Mutating a minibinder against a Holdemania hydrolase

The target was a HAD-IA family hydrolase from Holdemania.

Target sequence: MIKGIIFDCDGVLTDTEPKFTKGMMDHLHALGIQADPQDLETFCGMTLRRSCEEVMKRYKIDQLDLDQFIEDEQRCYDRYFQDDQMFPMPGLIEFLDFLQKQGIQLAVATSSSTAYIQHLLDLFQIKDRFSVVVAGDQVENGKPAPDIYYKAMAELGLPGSVLAVIEDSENGIAAAKKAGLYTIGFKASEIVQNTAQADVEVRDYAELMQLKNLF

Starting binder sequence: RFRFRRLLSVLFDDRLSADSRRRALFRFEFFFPQEYREARRLAGGSDDDADLTRGFREYINREYGNFDEEYRR

All structures and binding changes described here were computed, and none was observed experimentally.

The first step made the binder mutations Leu16Tyr and Phe30Val. Leu16, in a loop, rested on the target's Ile70. Phe30, in helix 2, lay against the target's Ala115 and Tyr116 and hydrogen-bonded through its backbone to Ser113. The pair was predicted to be damaging, and the starting sequence remained the working design. The variant could not be placed reliably, but valine, which branches close to the backbone, may have fitted poorly beside Ser113.

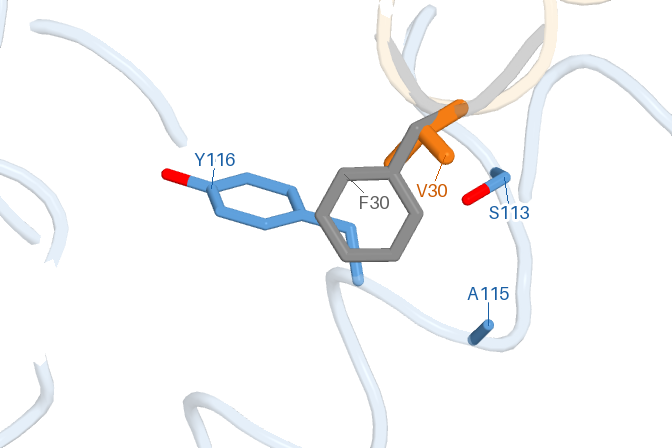
Phe30Val overlaid on the earlier pose near target Ser113, Ala115 and Tyr116, with the old side chain gray, the new one orange and target residues blue. The close-ups each come from a single predicted structure, whose polar contacts are dashed; the discussion ignores those that don't recur across predictions.

Step 2 combined Phe2Tyr with Gln34Glu. Phe2, in helix 1, touched the target's Cys44, while Gln34, in helix 3, hydrogen-bonded to the target backbone at Gly136, Val139 and Gly142. The variant was predicted to bind more weakly and was dropped. Its position was uncertain, although glutamate's inability to donate hydrogen bonds to backbone carbonyls offered one explanation.

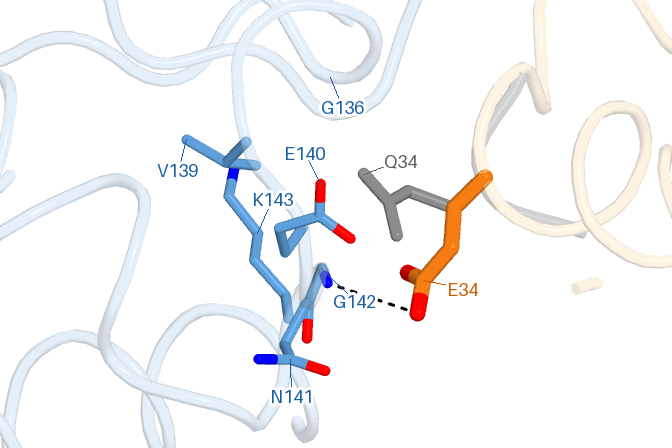
Gln34Glu beside target Gly136 and Val139 through Lys143.

Step 3 reversed charges with Arg15Asp and Glu29Arg. The loop residue Arg15 lay against the target's similarly charged Arg49, and Glu29, in helix 2, only grazed the target's Ser113. The mutations were predicted to be tolerated but were not kept. Both new side chains made only marginal contact, and the binder's Ser17 and Ser20 lost hydrogen bonds to the target's Glu71, perhaps offsetting any relief of repulsion.

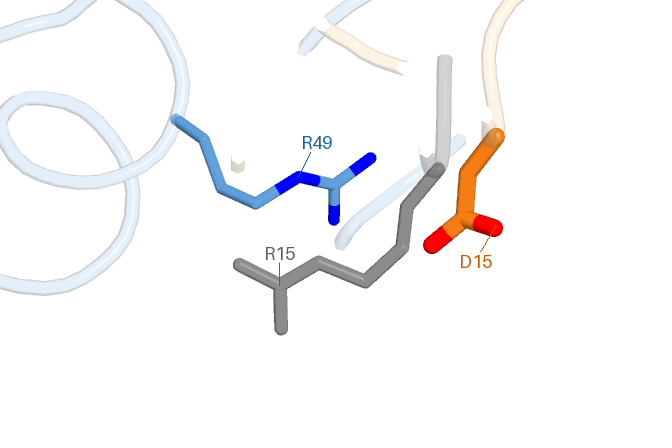
Arg15Asp beside target Arg49.

In step 4, Phe2Leu and Phe30Met replaced the rings that met the target at Cys44 and at Ala115 and Tyr116. This was predicted to be advantageous, and the variant became the working design. Leu2 still touched Cys44, and Met30 kept both the Tyr116 contact and the backbone bonds to Ser113. The binder's Leu16 and Arg27 gained packing on the target's Glu71 and Phe81, respectively. More flexible hydrophobic side chains may have let the helices settle better, though neither mutation could be credited alone.

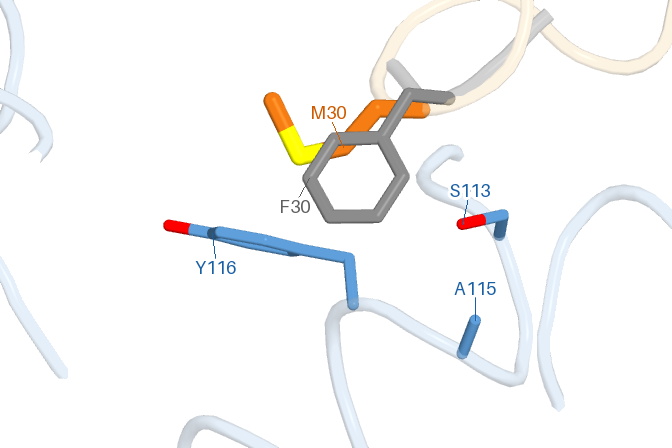
Phe30Met with target Ser113, Ala115 and Tyr116.

Step 5 introduced Ser20Arg and Gln34Asn. Ser20, in helix 2, hydrogen-bonded to the target's Glu71, and Gln34 now bonded to the target backbone at Gly136 and Val139. A large loss was predicted, and the pair was discarded. No dependable arrangement emerged; arginine may have been too bulky for a site occupied by a small hydroxyl side chain.

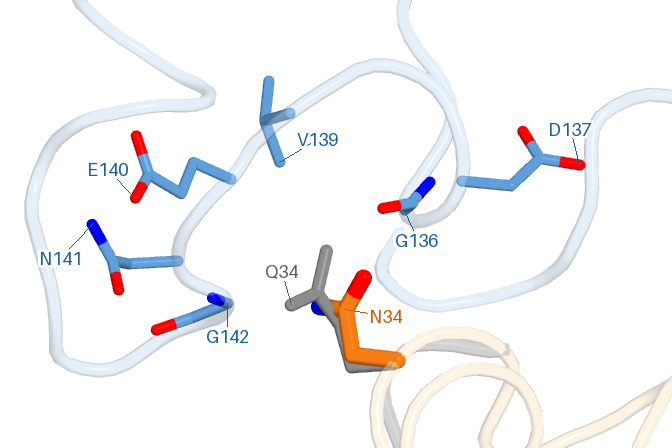
Gln34Asn overlaid on the earlier pose near target Gly136, Asp137 and Val139 through Gly142.

Step 6 paired Arg15His, next to the target's Arg49, with Gln34Asn, at the target's Gly136 to Gly142 segment. Weaker binding was predicted, so the working design stood. His15 only brushed the target's Arg49 and Asp67. Asn34 kept the bond to Gly136 but lost Val139 and Gly142, suggesting that an amide one carbon shorter could not span the site.

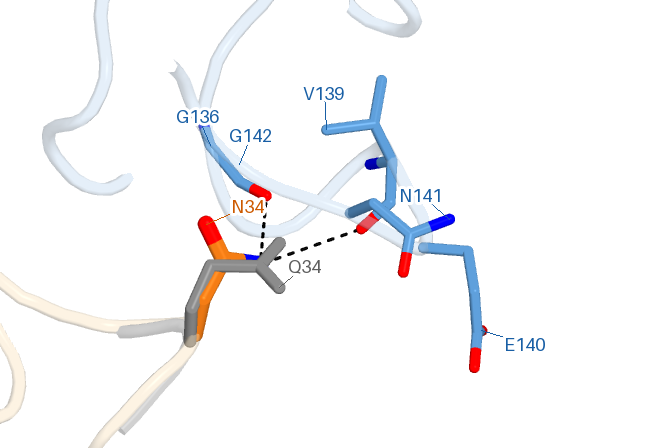
Gln34Asn with target Gly136 and Val139 through Gly142.

Step 7 tested Arg23Tyr and Gln34Met. Arg23, in helix 2, formed a salt bridge with the target's Asp78, and Gln34 supplied its bonds to the target backbone. The combination was predicted to be severely damaging and was abandoned. The complex could not be modelled with confidence, but tyrosine lacked the charge and methionine the amide that those contacts presumably required.

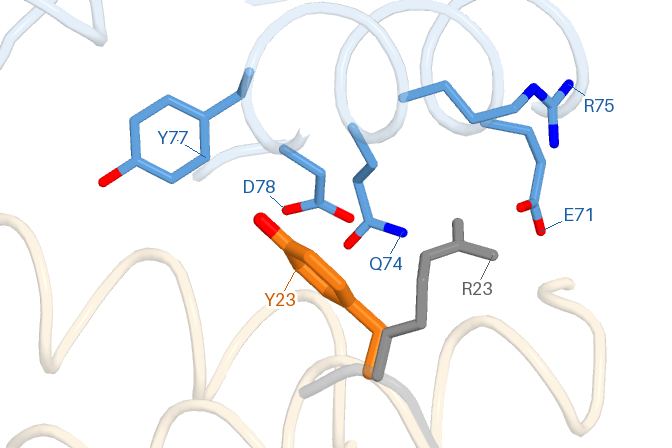
Arg23Tyr overlaid on the earlier pose near target Glu71, Gln74, Arg75, Tyr77 and Asp78.

Step 8 made Asp13Tyr and Arg27Phe. Asp13, in a loop, formed a salt bridge with the target's Arg49; Arg27, in helix 2, formed one with the target's Asp78 and leaned on Phe81. Predicted binding hardly changed, and neither mutation was retained. Tyr13 lay against the target's Arg49, Asp67 and Ile70 and hydrogen-bonded to Asp67, which also paired with the binder's Arg15. Phe27 kept the Phe81 contact. The new interactions apparently balanced the lost salt bridges.

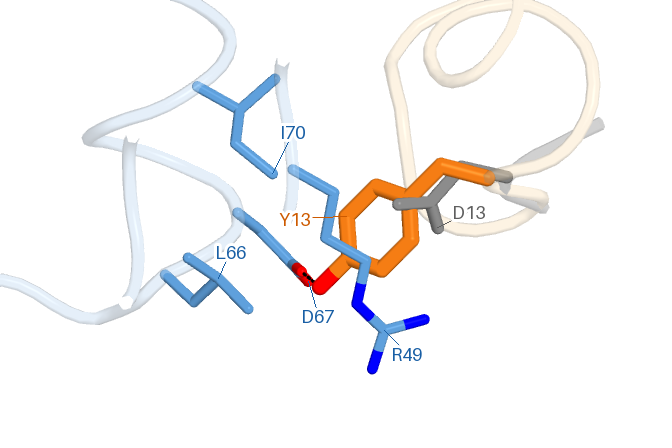
Asp13Tyr among target Arg49, Leu66, Asp67 and Ile70.

Step 9 brought Leu2Pro and Pro33Val. Leu2 touched the target's Cys44, and Pro33, in helix 3, nestled against the target's Ser111 to Ser113, Gly136 and Asp137. The result was a predicted loss, and the variant was set aside. Pro2 met the target's Glu17 and Ile191 instead of Cys44. Val33 gained a backbone bond to Ser111 but stopped packing on the serines, and the binder's Met30 lost a bond to Ser113. Proline's compact ring probably fitted position 33 better.

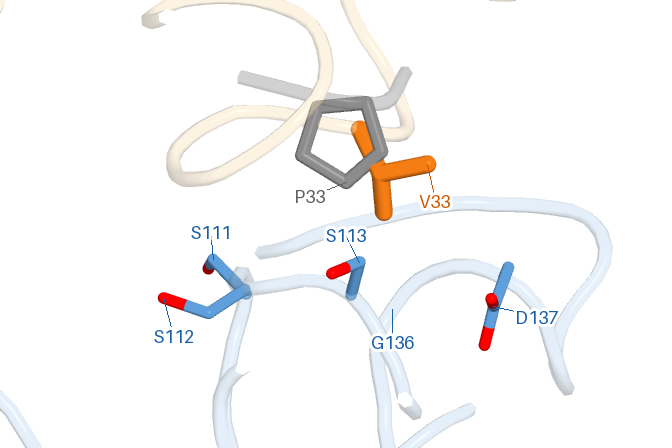
Pro33Val with target Ser111 to Ser113, Gly136 and Asp137.

In step 10, Arg23Asn and Met30Ile altered the partners of the target's Asp78 and of its Ser113 and Tyr116. This variant was predicted to bind much more weakly and was not pursued. Its placement was unreliable. Asparagine could not form the salt bridge, and isoleucine shared valine's early branching, so either may have contributed.

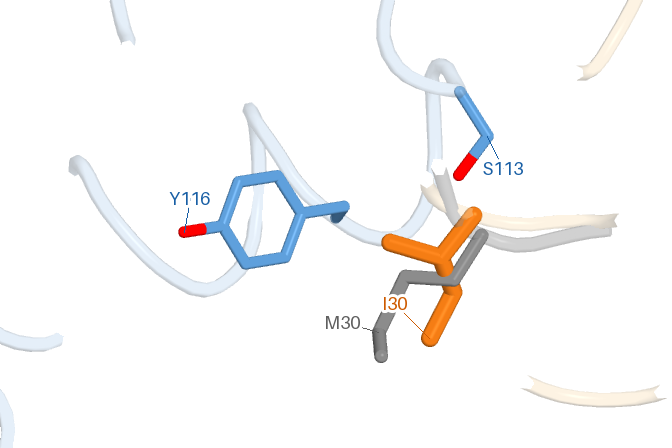
Met30Ile overlaid on the earlier pose near target Ser113 and Tyr116.

Step 11 joined Phe31Met to Gln34Asn. Phe31, in helix 2, rested on the target's Phe81 and Tyr116, while Gln34 spanned the target's Gly136 and Val139. The mutations were predicted to be damaging and were left behind. Met31 retained both aromatic partners, whereas Asn34 again bonded only to Gly136, making the shortened amide the likelier cause.

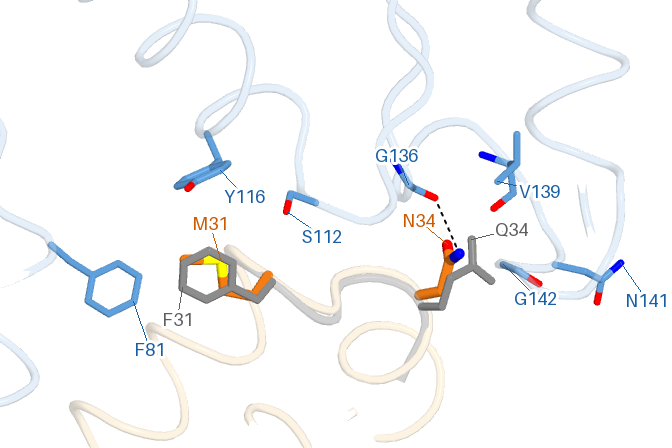
Gln34Asn and Phe31Met with target Phe81, Ser112, Tyr116, Gly136, Val139, Asn141 and Gly142.

Step 12 tried Ser17Asn and Gln34His. The loop residue Ser17 held the target's Glu71 through both backbone and side chain, and Gln34 held the target backbone around Val139. Predicted binding fell sharply, leaving the working design unchanged. Without a trustworthy structure the cause stayed open, though both replacements may have misplaced their hydrogen-bonding groups.

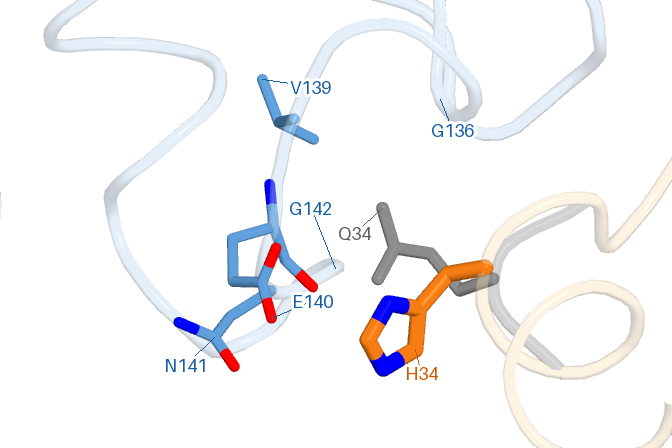
Gln34His beside target Gly136 and Val139 through Gly142.

Step 13 comprised Arg1Glu and Asp13Glu. The terminal Arg1 scarcely reached the target's Gln193, and Asp13 paired with the target's Arg49. The pair was predicted to be neutral and was not adopted. Glu1 found no stable partner. Glu13 kept the salt bridge and reached the target's Ile70 but approached the negative Asp67, so benefits and costs may have cancelled.

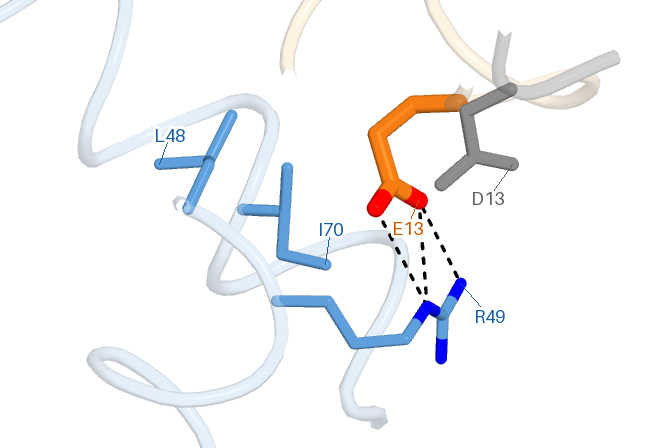
Asp13Glu with target Leu48, Arg49 and Ile70.

Step 14 combined Leu2Ala, at the target's Cys44, with Pro33Val, at the target's serine loop. A large predicted loss ruled the variant out. No convincing complex was obtained, but alanine offered little surface for packing, and valine had previously covered the serines less well than proline.

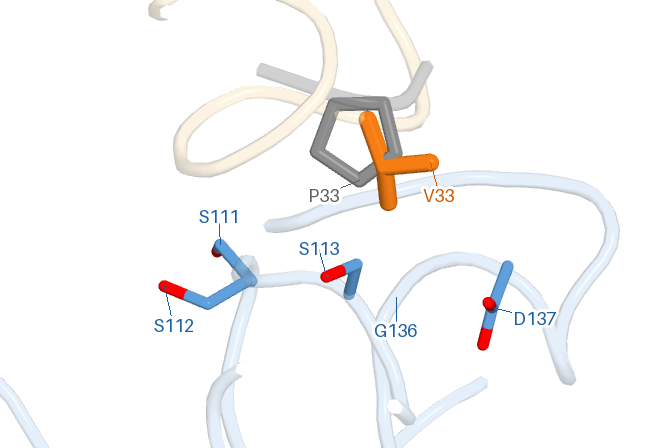
Pro33Val near target Ser111 to Ser113, Gly136 and Asp137.

Step 15 made the adjacent loop mutations Arg15Lys and Leu16Ile. Arg15 lay against the target's Arg49, and Leu16 against the target's Ile70 and Glu71. The variant was predicted to bind more tightly and became the working design. Lys15 still touched Arg49, perhaps with less repulsion, while Ile16 only skimmed the target's Leu48, Ile70 and Glu71. These contacts did not clearly explain the gain.

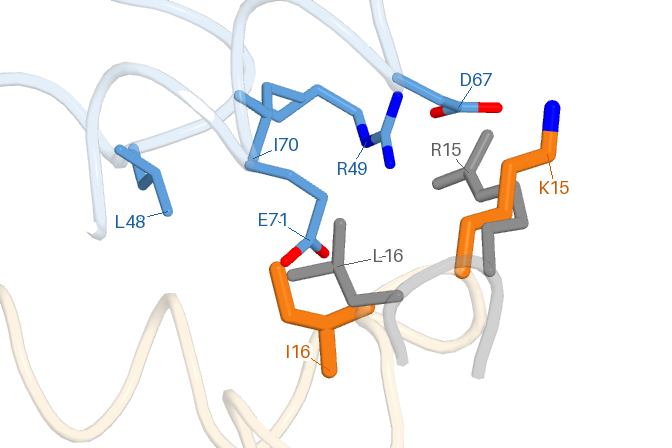
Leu16Ile and Arg15Lys with target Leu48, Arg49, Asp67, Ile70 and Glu71.

Step 16 introduced Arg6Leu and Phe31Leu. Arg6, in helix 1, lay on the target's Phe20 and Tyr77, with a salt bridge to Glu73 and a hydrogen bond to Gln74. Phe31 rested on the target's Phe81 and Tyr116. Both together were predicted to be tolerated, and the working design stayed. Leu6 kept only Tyr77 and Leu31 only Tyr116. A new salt bridge from the binder's Arg3 to the target's Glu17 may have partly compensated.

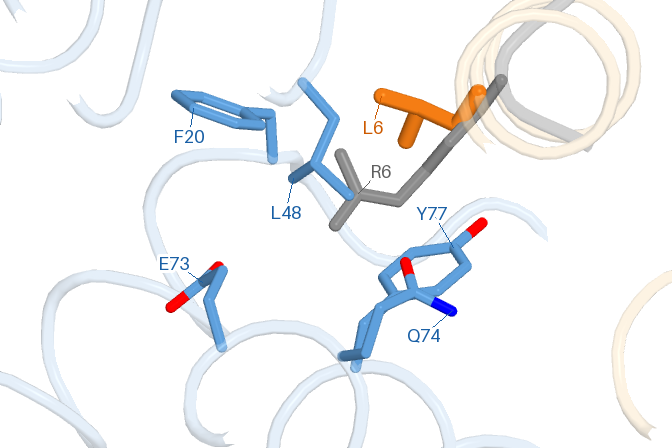
Arg6Leu among target Phe20, Leu48, Glu73, Gln74 and Tyr77.

Step 17 made Arg3Met and Ser20Thr. Arg3, in helix 1, had a salt bridge to the target's Asp10 and a hydrogen bond to Thr16; Ser20 bonded to the target's Glu71. A gain was predicted, and both mutations entered the working design. Met3 gave up the polar contacts and packed against the target's Thr16 and Phe81. Thr20 preserved the Glu71 bond and added contact with the target's Gln74, while the binder's Leu2 reached the target's Phe20. Better nonpolar packing plausibly outweighed the lost salt bridge.

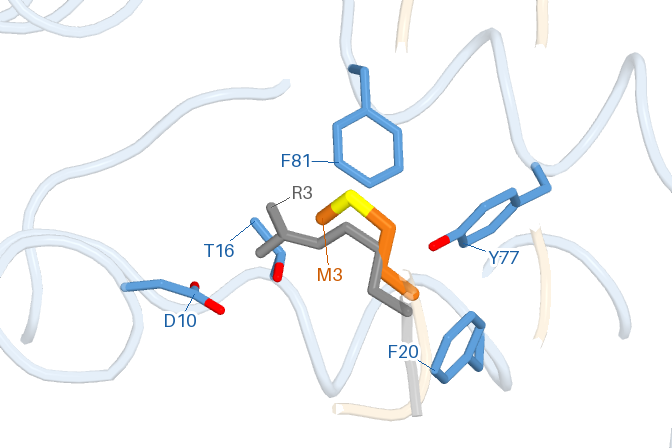
Arg3Met with target Asp10, Thr16, Phe20, Tyr77 and Phe81.

This variant was the best overall. It carried Phe2Leu, Arg3Met, Arg15Lys, Leu16Ile, Ser20Thr and Phe30Met, had a confidently modelled interface, and was predicted to bind much more tightly than the start.

Final binder sequence: RLMFRRLLSVLFDDKISADTRRRALFRFEMFFPQEYREARRLAGGSDDDADLTRGFREYINREYGNFDEEYRR

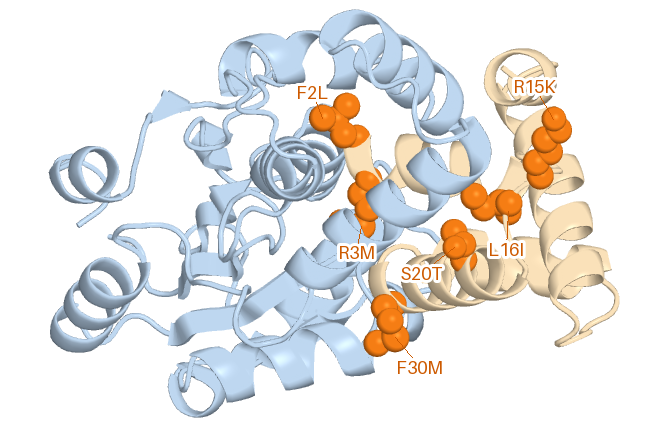
The final complex, with the target pale blue, the binder pale orange and side chains differing from the start as orange spheres.

Because mutations came in pairs, preferences at single positions remained inferences. The predictions favored flexible hydrophobic side chains at binder positions 2, 3 and 30: leucine against the target's Phe20 and Cys44, methionine against Thr16 and Phe81, and methionine against Tyr116, with its backbone bonded to Ser113. They also favored small hydroxyl side chains at binder positions 17 and 20 for the target's Glu71, Arg23 for its Asp78, Pro33 for its serine loop, and Gln34 for its backbone at Gly136 and Val139. Lys15 with Ile16 suited the binder's loop, while positions 1, 6, 13, 27, 29 and 31 accepted some change.

The predictions argued against valine or isoleucine at binder position 30, tyrosine, proline or alanine at 2, and bulky residues at 16 or 20. Every variant that replaced Arg23, Pro33 or Gln34 was predicted to bind more weakly.